Interface mutations in an antibody Fv designed against a cyanobacterial TIGR03792 family protein

A binder to this site on the TIGR03792 family protein from Cyanobacteriota must cover a chemically mixed surface. Aromatic and aliphatic side chains lie among charged and polar groups, which are costly to strip of water unless they receive new partners.

Target sequence: MVIEWLTFEMAPEHRERFIQADTEIWTAALSQYSGFVSKEIWIDPARENQVTAVIRWSTREAWKSIPGDALEPVAQRFNQALEFDYEMVESREFQVRRFPTTT

Starting Fv: VH: QVQLVQSGAEVKKPGASVKVSCKASGYTFDFYSMHWVRQAPGQGLEWMGRILPSDGSTKYAPRLQDRVTMTRDTSTSTVYMELSSLRSEDTAVYYCARLGGSKPDYWGQGTTVTVSS VL: DVVMTQSPLSLPVTLGQPASISCKSSQSPSSTYAANNLNWFQQRPGQSPRRLIYWISNRDSGVPDRFSGSGSGTDFTLKISRVEAEDVGVYYCMQEGIDQDTFGQGTRLEIK

The predicted pose of the binder on its target:
């Protein structure tokens, strides 16, 4: 399992609209790929202008095999739905070393 | 109304340092990156780096990483770019810019730095 | 590092005729959300740069609709459907990255 960890910056008054649009557009689009496992949105209480998306992919290959031209229309729809600026300021990849035990 | 106002022109000798200021107004300074872009006479635009005013974190162009320092003063909404060990090829107009996504970009008026012996 | 290659570097155009500027990136986007932070800037003689197009194809407010951007992956194009005298200047593509932003070398548009 691989984690895609993305941090965005925007005006704090826009965070909730960003999160809503992200759910409606990006999460909806990505959830249709078999490699998509889950996605969480994190807020750092000390950094009111930031939103972190944490995406779980089954494998790196399943994540990286999604064509860029399939993602471009999703990105355009998302950006046009937002009537404000945001910036991606960090992108990290993690490999899950130890999985939680499910019962 | 967004404004970016830069410090005045400078003349420096090779080996010296220069520090250019950029004062922002008309928006929430802490929430948007500030970029520095320079342009040598008759040449194209070169991205130098950016600073996040909220935490002061910086990213620099690899060619300049060893000589450039960007800082900010949140109490005055001012960003600074310092370039050390100046060479004649550092002669350029230096711009600060807020490069937005769906909102318009904003650029300072430019600061001419001349490096001559 | 990312290299942005523009062509042509010099573009003489007759008034009222179309113009097209190509921009090619040395690297593909690799992040799910970072697909296509490709922008186009105009610098008129003696002025600071101004963005015309953001995110490949979106015109900034006040930019005439004769300007259009297109492209995907590593290949991008700025088109002017009918060149006017006020379009004289240098045009730059720029790709925004997480680690660095990169300008193309510029295309000088001139009226012949």
């Amino acid at each position: 399992m691989v984690i895609e960890w993305l941090t965005f910056e925007m005006a704090p008054e826009h965070r909730e609209r960003f999160i809503q649009a992200d759910t409606e557009i990006w999460t909806a689009a990505l959830s249709q790929y078999s490699g998509f496992v889950s996605k969480e949105i994190w807020i750092d209480p000390a950094r009111e202008n930031q939103v972190t998306a944490v995406i779980r992919w089954s494998t790196r290959e399943a994540w990286k095999s999604i064509p860029g031209d399939a993602l471009e229309p999703v990105a355009q729809r998302f950006n046009q739905a937002l009537e404000f600026d945001y910036e991606m300021v960090e992108s990290r990849e993690f490999q899950v070393r130890r999985f939680p035990t499910t019962t | 109304q967004v404004q970016l106002v830069q410090s005045g022109a400078e003349v420096k000798k090779p080996g010296a340092s220069v520090k250019v200021s950029c004062k922002a107004s008309g928006y929430t300074f802490d929430f948007y990156s500030m970029h520095w872009v320079r342009q040598a006479p008759g040449q194209g635009l070169e991205w130098m780096g950016r600073i996040l005013p909220s935490d002061g974190s910086t990213k620099y162009a690899p060619r300049l990483q060893d000589r450039v320092t960007m800082t900010r003063d949140t109490s005055t909404s001012t960003v600074y770019m310092e370039l050390s060990s100046l060479r004649s090829e550092d002669t350029a107009v230096y711009y600060c810019a807020r490069l937005g996504g769906s909102k318009p970009d904003y650029w300072g008026q430019g600061t001419t730095v001349t490096v001559s012996s | 590092d990312v290299v942005m290659t523009q062509s042509p570097l010099s573009l003489p155009v007759t008034l009222g005729q179309p113009a097209s500027i190509s921009c090619k990136s040395s690297q593909s986007p690799s992040s799910t959300y970072a697909a296509n932070n490709l922008n186009w800037f105009q610098q008129r003689p003696g002025q600071s740069p101004r963005r015309l197009i953001y995110w490949i194809s979106n015109r900034d407010s006040g930019v005439p609709d004769r300007f259009s951007g297109s492209g995907s992956g590593t290949d991008f194009t700025l088109k002017i459907s009918r060149v006017e005298a006020e379009d004289v200047g240098v045009y730059y593509c720029m790709q925004e990255g997480i680690d660095q932003d990169t300008f193309g070398q510029g295309t000088r548009l001139e009226i012949k």

All structures and binding outcomes here are computed predictions, not measurements. Numbering is sequential along each chain and follows no antibody scheme. Numbered binder residues are labelled heavy-chain or light-chain, and all others belong to the target.

In the starting model, light-chain Thr32 and Tyr33 of CDR-L1 rest against a hydrophobic patch that includes target Leu6, Phe8, Trp26, Leu30 and Leu71. The heavy-chain loops meet target Ala11, Pro12, Arg47 and the segment from Asp85 to Val89.

(1) Our calculations indicate that heavy-chain F31W and S54A together favor complex formation relative to the starting design. In CDR-H1, tryptophan keeps the phenylalanine's contacts with target Ala11 and Pro12 and extends to Asn49, to which its backbone also hydrogen bonds. In CDR-H2, alanine gives up the serine's marginal contacts. Heavy-chain Arg50 gains a hydrogen bond to the target Val89 backbone, and heavy-chain Lys59 a salt bridge to Glu90. The larger ring may contribute, but neither mutation is tested alone. Both are carried forward.

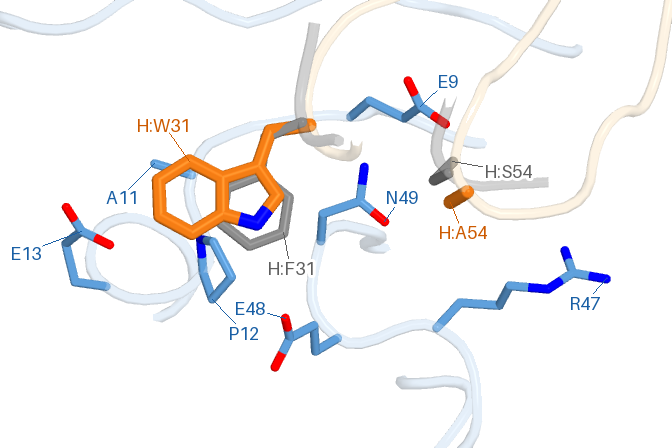
Heavy-chain F31W and S54A near target Ala11, Pro12, Arg47 and Asn49, with old side chains gray, new ones orange and target residues blue. Here and below, any dashes link polar atoms that lie close in one sampled model; the description keeps to bonds found in a majority of the models.

(2) In the variant with heavy-chain S33F and K59P, the predicted interaction with the target is weakened. Phenylalanine lies against target Glu87 but cannot replace the serine's hydrogen bond to it, and proline removes the salt bridge to Glu90. Neighboring CDR-H2 contacts with Val89 also disappear. Depriving these carboxylates of polar partners is a plausible cause, although the cost cannot be divided between the mutations.

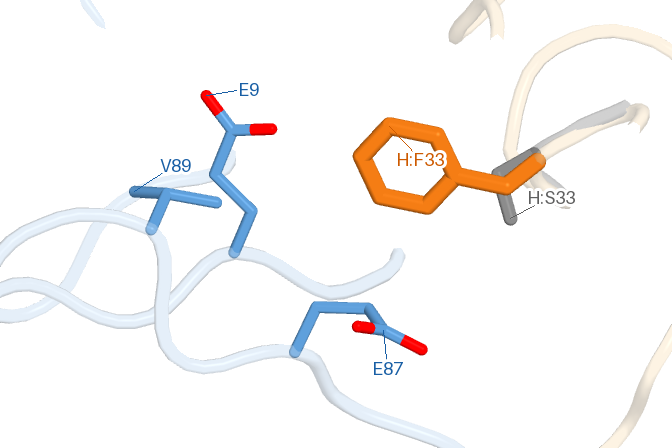
Heavy-chain S33F near target Glu9, Glu87 and Val89, with the old binder superposed on the new pose.

(3) With light-chain S30I and N36Q in place, the binder is predicted to match the best design so far. Both lie in CDR-L1, where isoleucine loses a glancing contact with target Lys64 and the longer amide moves from Ala75 to Gln76. Heavy-chain Ser102 gains a hydrogen bond to Asp85, while light-chain Trp55 loses one to Gln76. The changes appear to balance, and neither mutation is kept.

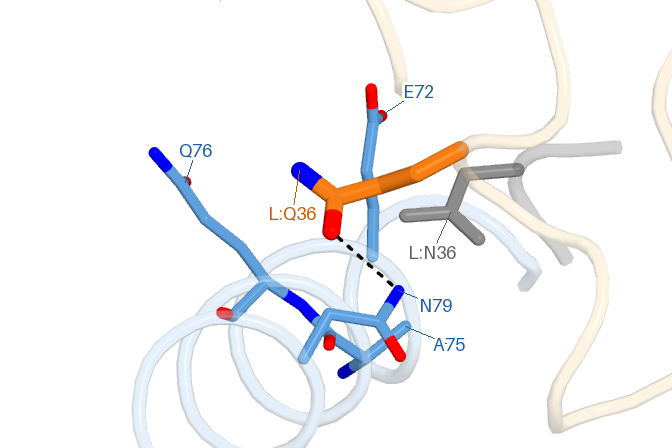
Light-chain N36Q beside target Glu72, Ala75, Gln76 and Asn79.

(4) Our calculations indicate that heavy-chain K59D with light-chain N36F disfavors complex formation. Aspartate reverses the charge that pairs with target Glu90, and phenylalanine loses the asparagine's contact with Ala75. Neither new side chain engages the target steadily. As in variant 2, the hydrogen bond from heavy-chain Arg50 to Val89 goes along with the salt bridge, suggesting that the lysine helps seat CDR-H2, although both variants carry a second mutation.

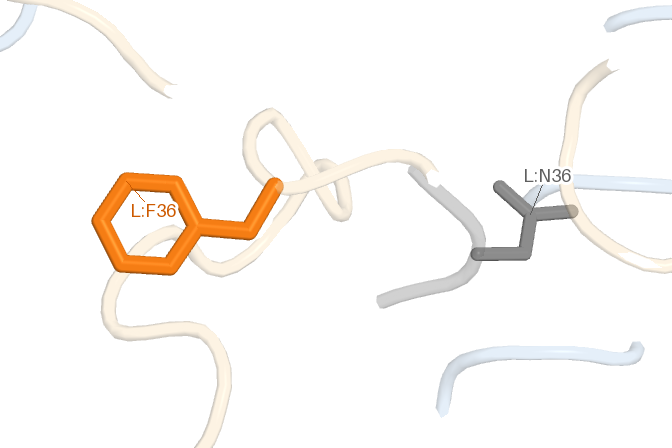
Light-chain N36F, with the old binder superposed on the new pose and no target residue near enough to draw.

(5) In the variant with heavy-chain S102M and light-chain N58Y, the modelled interaction is weakened. The CDR-H3 serine hydrogen bonds to target Asp85 and the Phe84 backbone, whereas methionine only leans on Gln80. The CDR-L2 tyrosine retains the asparagine's hydrogen bond to Gln76 and adds packing there. The Glu90 salt bridge is also lost. The missing polar contacts in CDR-H3 may be responsible, but that mutation is not isolated.

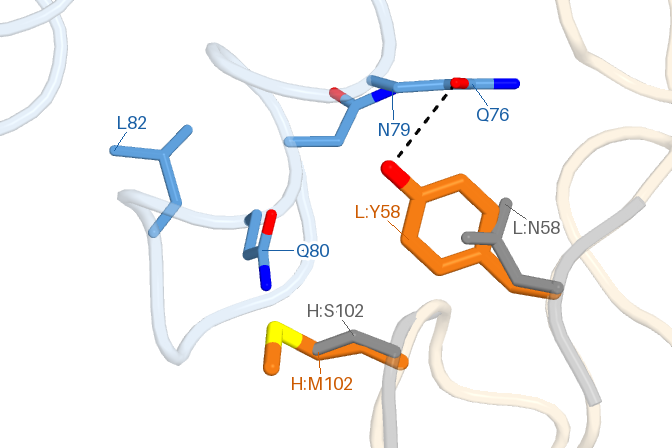
Heavy-chain S102M and light-chain N58Y near target Gln76, Asn79 and Gln80, with the old binder superposed on the new pose.

(6) With heavy-chain W31Y and light-chain A35P in place, the binder equals the best design so far in predicted binding. Tyrosine still covers target Ala11, Pro12 and Asn49, though without the backbone hydrogen bond. Proline in CDR-L1 keeps the alanine's contact with Leu71 and adds Ala75, while light-chain Asn58 loses its bond to Gln76. Another aromatic ring seems able to do the tryptophan's packing. Neither mutation is retained.

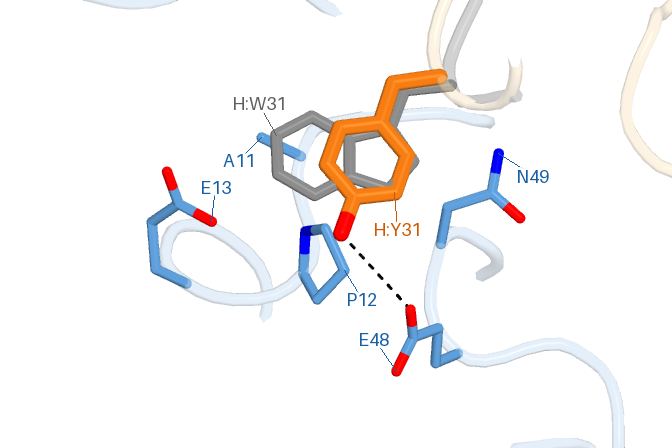
Heavy-chain W31Y beside target Ala11, Pro12 and Asn49.

(7) Our calculations indicate that light-chain N58S is neutral toward complex formation. The shorter serine only grazes target Gln76, to which asparagine hydrogen bonds. That bond may be worth little, or a new one from heavy-chain Ser102 to Asp85 may offset it. Asparagine stays.

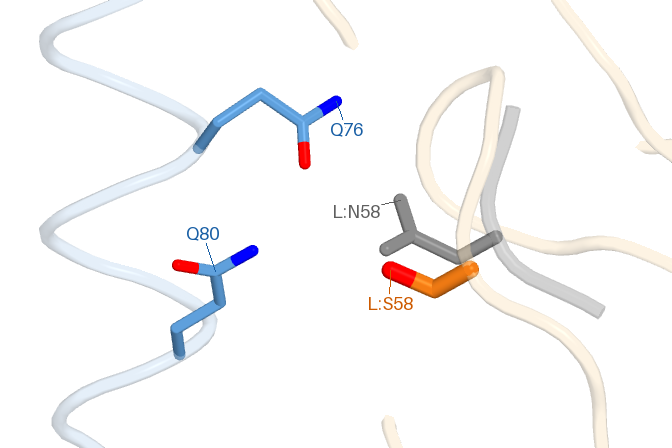
Light-chain N58S near target Gln76 and Gln80.

(8) In the heavy-chain D30E variant, the predicted interaction is preserved. Either acid at this CDR-H1 position merely brushes target Asn49, so the extra methylene presumably has little to act on. The mutation is not adopted.

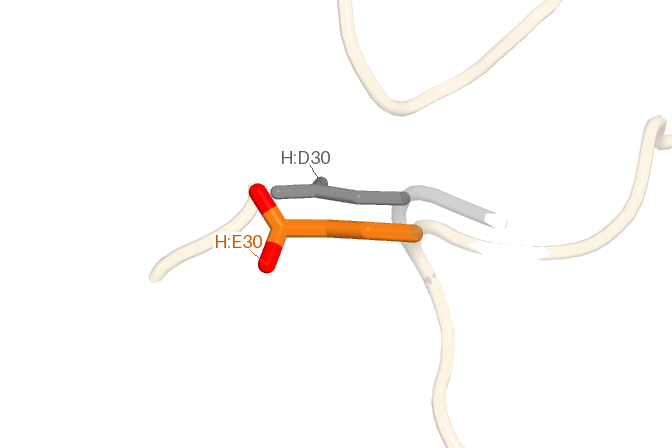
Heavy-chain D30E, with no target residue near enough to draw.

(9) With heavy-chain W31D in place, the binder is computed to match the best design so far, although its pose shifts. Aspartate leaves the Ala11 and Pro12 surface, hydrogen bonds to target His14, pairs backbones with Asp85 and approaches the like charge of Glu13. Heavy-chain Tyr32 gains contacts with Glu83 and Asp85, while heavy-chain contacts with Glu87 and Val89 are lost. The new arrangement apparently compensates for the old, and the tryptophan is kept.

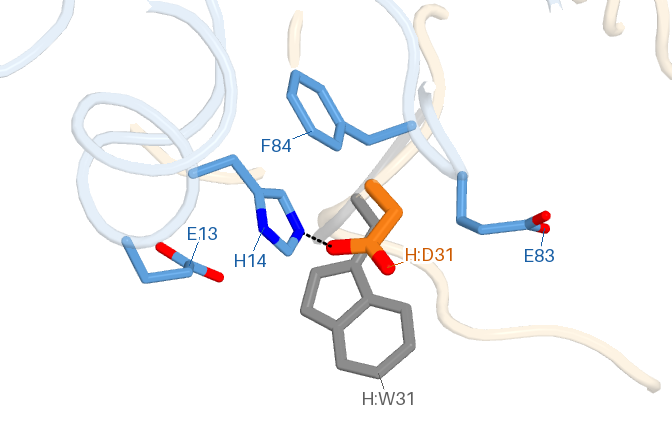
Heavy-chain W31D near target Glu13, His14, Glu83 and Phe84, with the old binder superposed on the new pose.

(10) Our calculations indicate that heavy-chain K103Y favors complex formation. The CDR-H3 lysine lies against target Phe84 and Asp85 without forming a salt bridge. Tyrosine stretches along Asp85, Tyr86 and Glu87 and hydrogen bonds to the Asp85 backbone. The adjacent heavy-chain Ser102 rearranges its bonds and now pairs its backbone with that of Tyr86. A broad side chain with a polar tip probably fits this segment more closely. The mutation is carried forward.

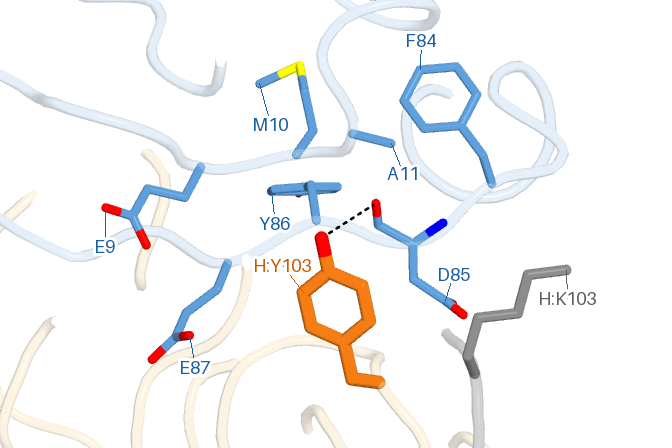
Heavy-chain K103Y beside target Phe84, Asp85, Tyr86 and Glu87.

(11) In the heavy-chain W31D variant of this updated design, the predicted interaction is greatly weakened. Aspartate again trades the ring's packing on target Ala11, Pro12 and Asn49 for a place against His14 and near Glu13, and contacts with Glu87 and Val89 are again lost. The contacts resemble those of variant 9 and do not explain the different outcome, though the improved design may have more to lose.

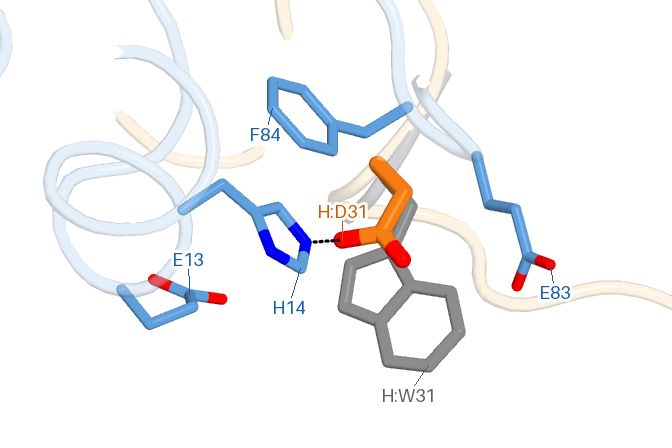
Heavy-chain W31D with target Glu13, His14, Glu83 and Phe84, the old binder overlaid on the new pose.

(12) With heavy-chain Y103R in place, the binder is predicted to outperform the best design so far. Arginine keeps the packing along target Asp85, Tyr86 and Glu87 and replaces the tyrosine's hydrogen bond with salt bridges to both acids. Heavy-chain Trp31 gains a hydrogen bond to Glu48, and heavy-chain Pro104 meets Asp85. Because lysine does less well here than neutral tyrosine, the benefit probably comes from the reach and flat shape of the guanidinium group as well as its charge. Arginine is carried forward.

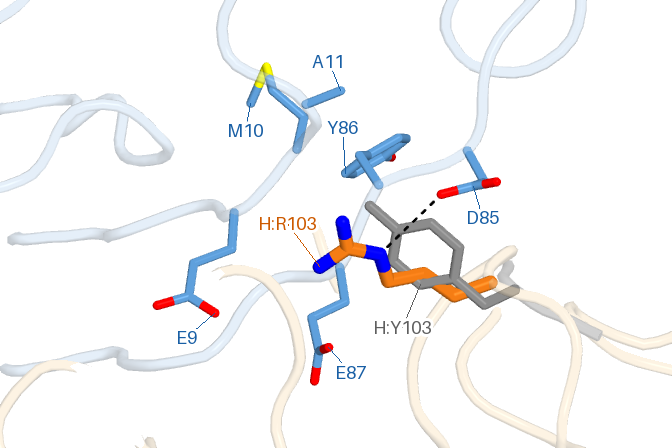
Heavy-chain Y103R beside target Asp85, Tyr86 and Glu87.

(13) Our calculations indicate that heavy-chain W31D strongly disfavors complex formation in the arginine-bearing design. The tryptophan's packing and its hydrogen bonds to target Glu48 and Asn49 vanish, and the pose shifts, placing aspartate by Glu13 and His14. Heavy-chain Arg50 finds a salt bridge to Glu87, but CDR-H2 loses its hold on Val89 and its packing against Arg47. The aromatic ring thus seems to support the placement of neighboring loops.

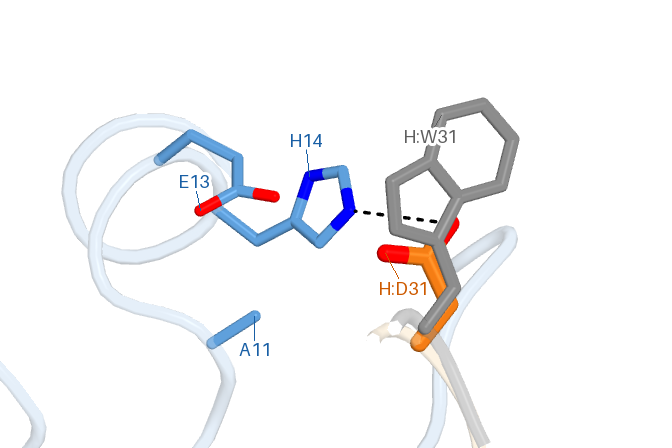
Heavy-chain W31D near target Ala11, Glu13 and His14, with the old binder superposed on the new pose.

(14) In the variant with light-chain T32E and I98T, the modelled interaction is preserved. Glutamate retains the contacts with target Trp26, Leu30 and Leu71 and the hydrogen bond to Trp63, but sets a negative charge beside Glu4 where the original residue hydrogen bonds. In CDR-L3, threonine touches Ser91 as isoleucine does. The contacts do not show why the like charges are tolerated. Neither mutation is kept.

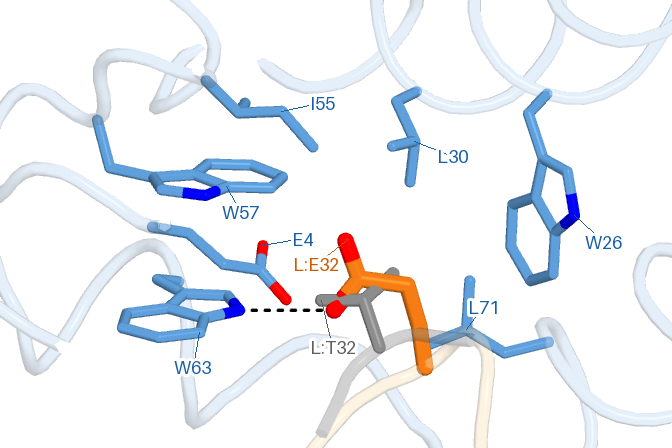
Light-chain T32E among target Glu4, Trp26, Leu30, Trp63 and Leu71.

(15) With heavy-chain L52S and light-chain A35P in place, the binder falls far below the best design so far in predicted binding. Serine removes the leucine's hydrophobic contact with target Val89 and scarcely reaches Glu87, and other heavy-chain contacts with Arg47, Glu48 and Asp85 are lost. Proline widens the alanine's contact with Glu72 to include Gly68, Leu71 and Ala75. Loss of the leucine is the likelier cause, since the proline is tolerated in variant 6, albeit in a different context.

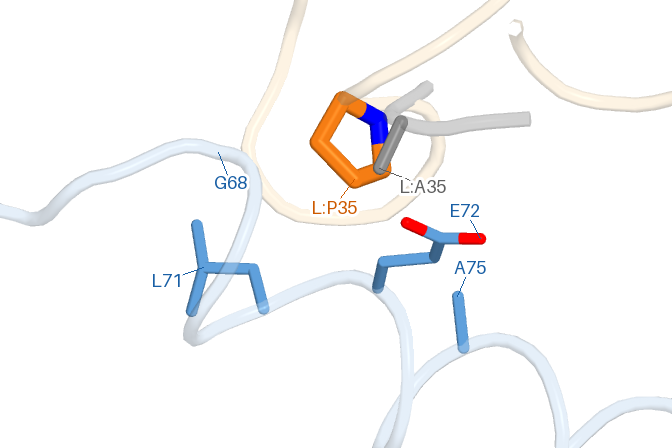
Light-chain A35P beside target Gly68, Leu71, Glu72 and Ala75.

(16) Our calculations indicate that light-chain N36Q alone is neutral toward complex formation. Asparagine only skims the target helix, whereas glutamine rests on Ala75 and Gln76 and hydrogen bonds to Asn79 and the Gln76 backbone. These bonds may simply repay the cost of desolvating and ordering a longer side chain. The mutation is not adopted.

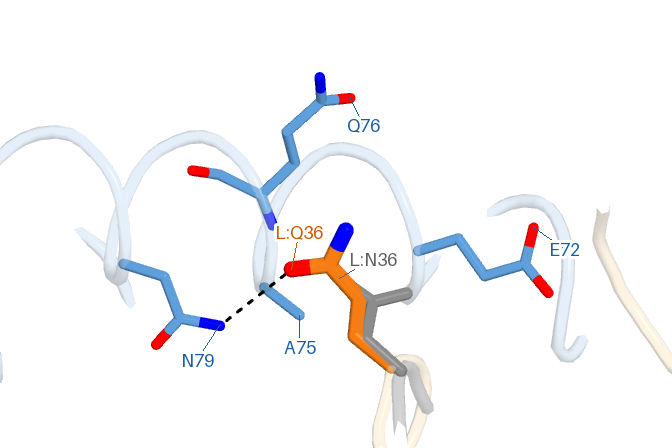
Light-chain N36Q near target Glu72, Ala75, Gln76 and Asn79.

(17) In the light-chain I98V variant, the predicted interaction is preserved. Valine is one carbon smaller but keeps the contact with target Ser91, as threonine does in variant 14. Any of these beta-branched residues appears sufficient, and isoleucine stays.

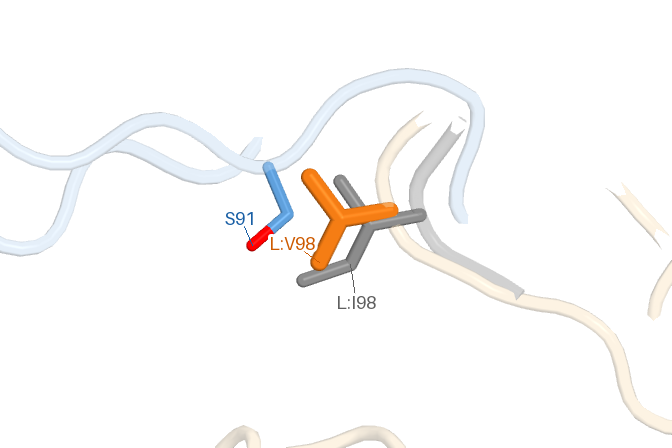
Light-chain I98V beside target Ser91.

(18) With heavy-chain W31Y and light-chain I98V in place, the binder is expected to match the best design so far. Tyrosine exchanges contact with target Ala11 for packing against Glu48, stays on Pro12 and Asn49, and keeps the hydrogen bonds to Glu48 and Asn49. Valine again meets Ser91. Like the indole, the phenol offers a flat face and a hydrogen-bond donor, which may explain their similar behavior. Neither mutation is retained.

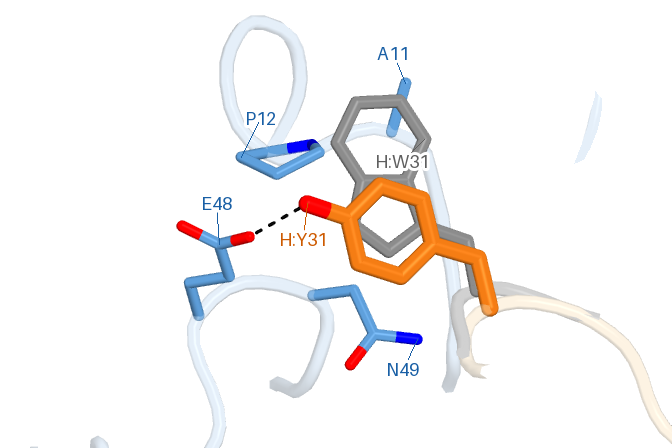
Heavy-chain W31Y beside target Ala11, Pro12, Glu48 and Asn49.

The best design overall is variant 12, which differs from the start by heavy-chain F31W, S54A and K103R. It is predicted to bind far better than the starting design, and its interface is modelled with confidence.

Final Fv: VH: QVQLVQSGAEVKKPGASVKVSCKASGYTFDWYSMHWVRQAPGQGLEWMGRILPADGSTKYAPRLQDRVTMTRDTSTSTVYMELSSLRSEDTAVYYCARLGGSRPDYWGQGTTVTVSS VL: DVVMTQSPLSLPVTLGQPASISCKSSQSPSSTYAANNLNWFQQRPGQSPRRLIYWISNRDSGVPDRFSGSGSGTDFTLKISRVEAEDVGVYYCMQEGIDQDTFGQGTRLEIK

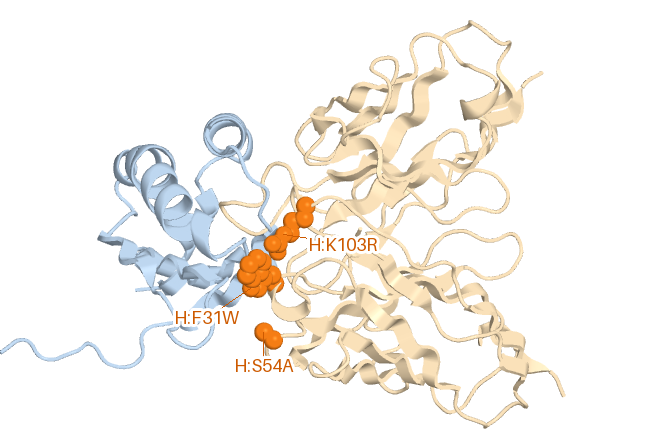
The whole final complex, with the target pale blue, the binder pale orange and side chains that differ from the start as orange spheres.

The predictions favor a heavy chain that complements the target segment from Asp85 to Glu90. Arginine is preferred at heavy-chain position 103, where it spans Asp85 and Glu87, followed by tyrosine and then lysine. Heavy-chain position 31 suits a large aromatic residue, tryptophan or tyrosine, against Pro12 and Asn49. Paired mutations suggest, less firmly, keeping a small hydrogen-bonding residue at heavy-chain positions 33 and 102, a hydrophobic one at heavy-chain position 52 for Val89, and a cation at heavy-chain position 59 for Glu90.

Light-chain Tyr33 occupies the hydrophobic patch and hydrogen bonds to target Asp22 and Lys39 in both the starting and final models, though no variant tests it. Conservative changes at light-chain positions 36, 58 and 98 make little predicted difference, even when they add contacts. The predictions argue most strongly against aspartate at heavy-chain position 31 once heavy-chain position 103 holds tyrosine or arginine, and they also disfavor combinations that uncover Val89 or take polar partners away from Asp85, Glu87 and Glu90.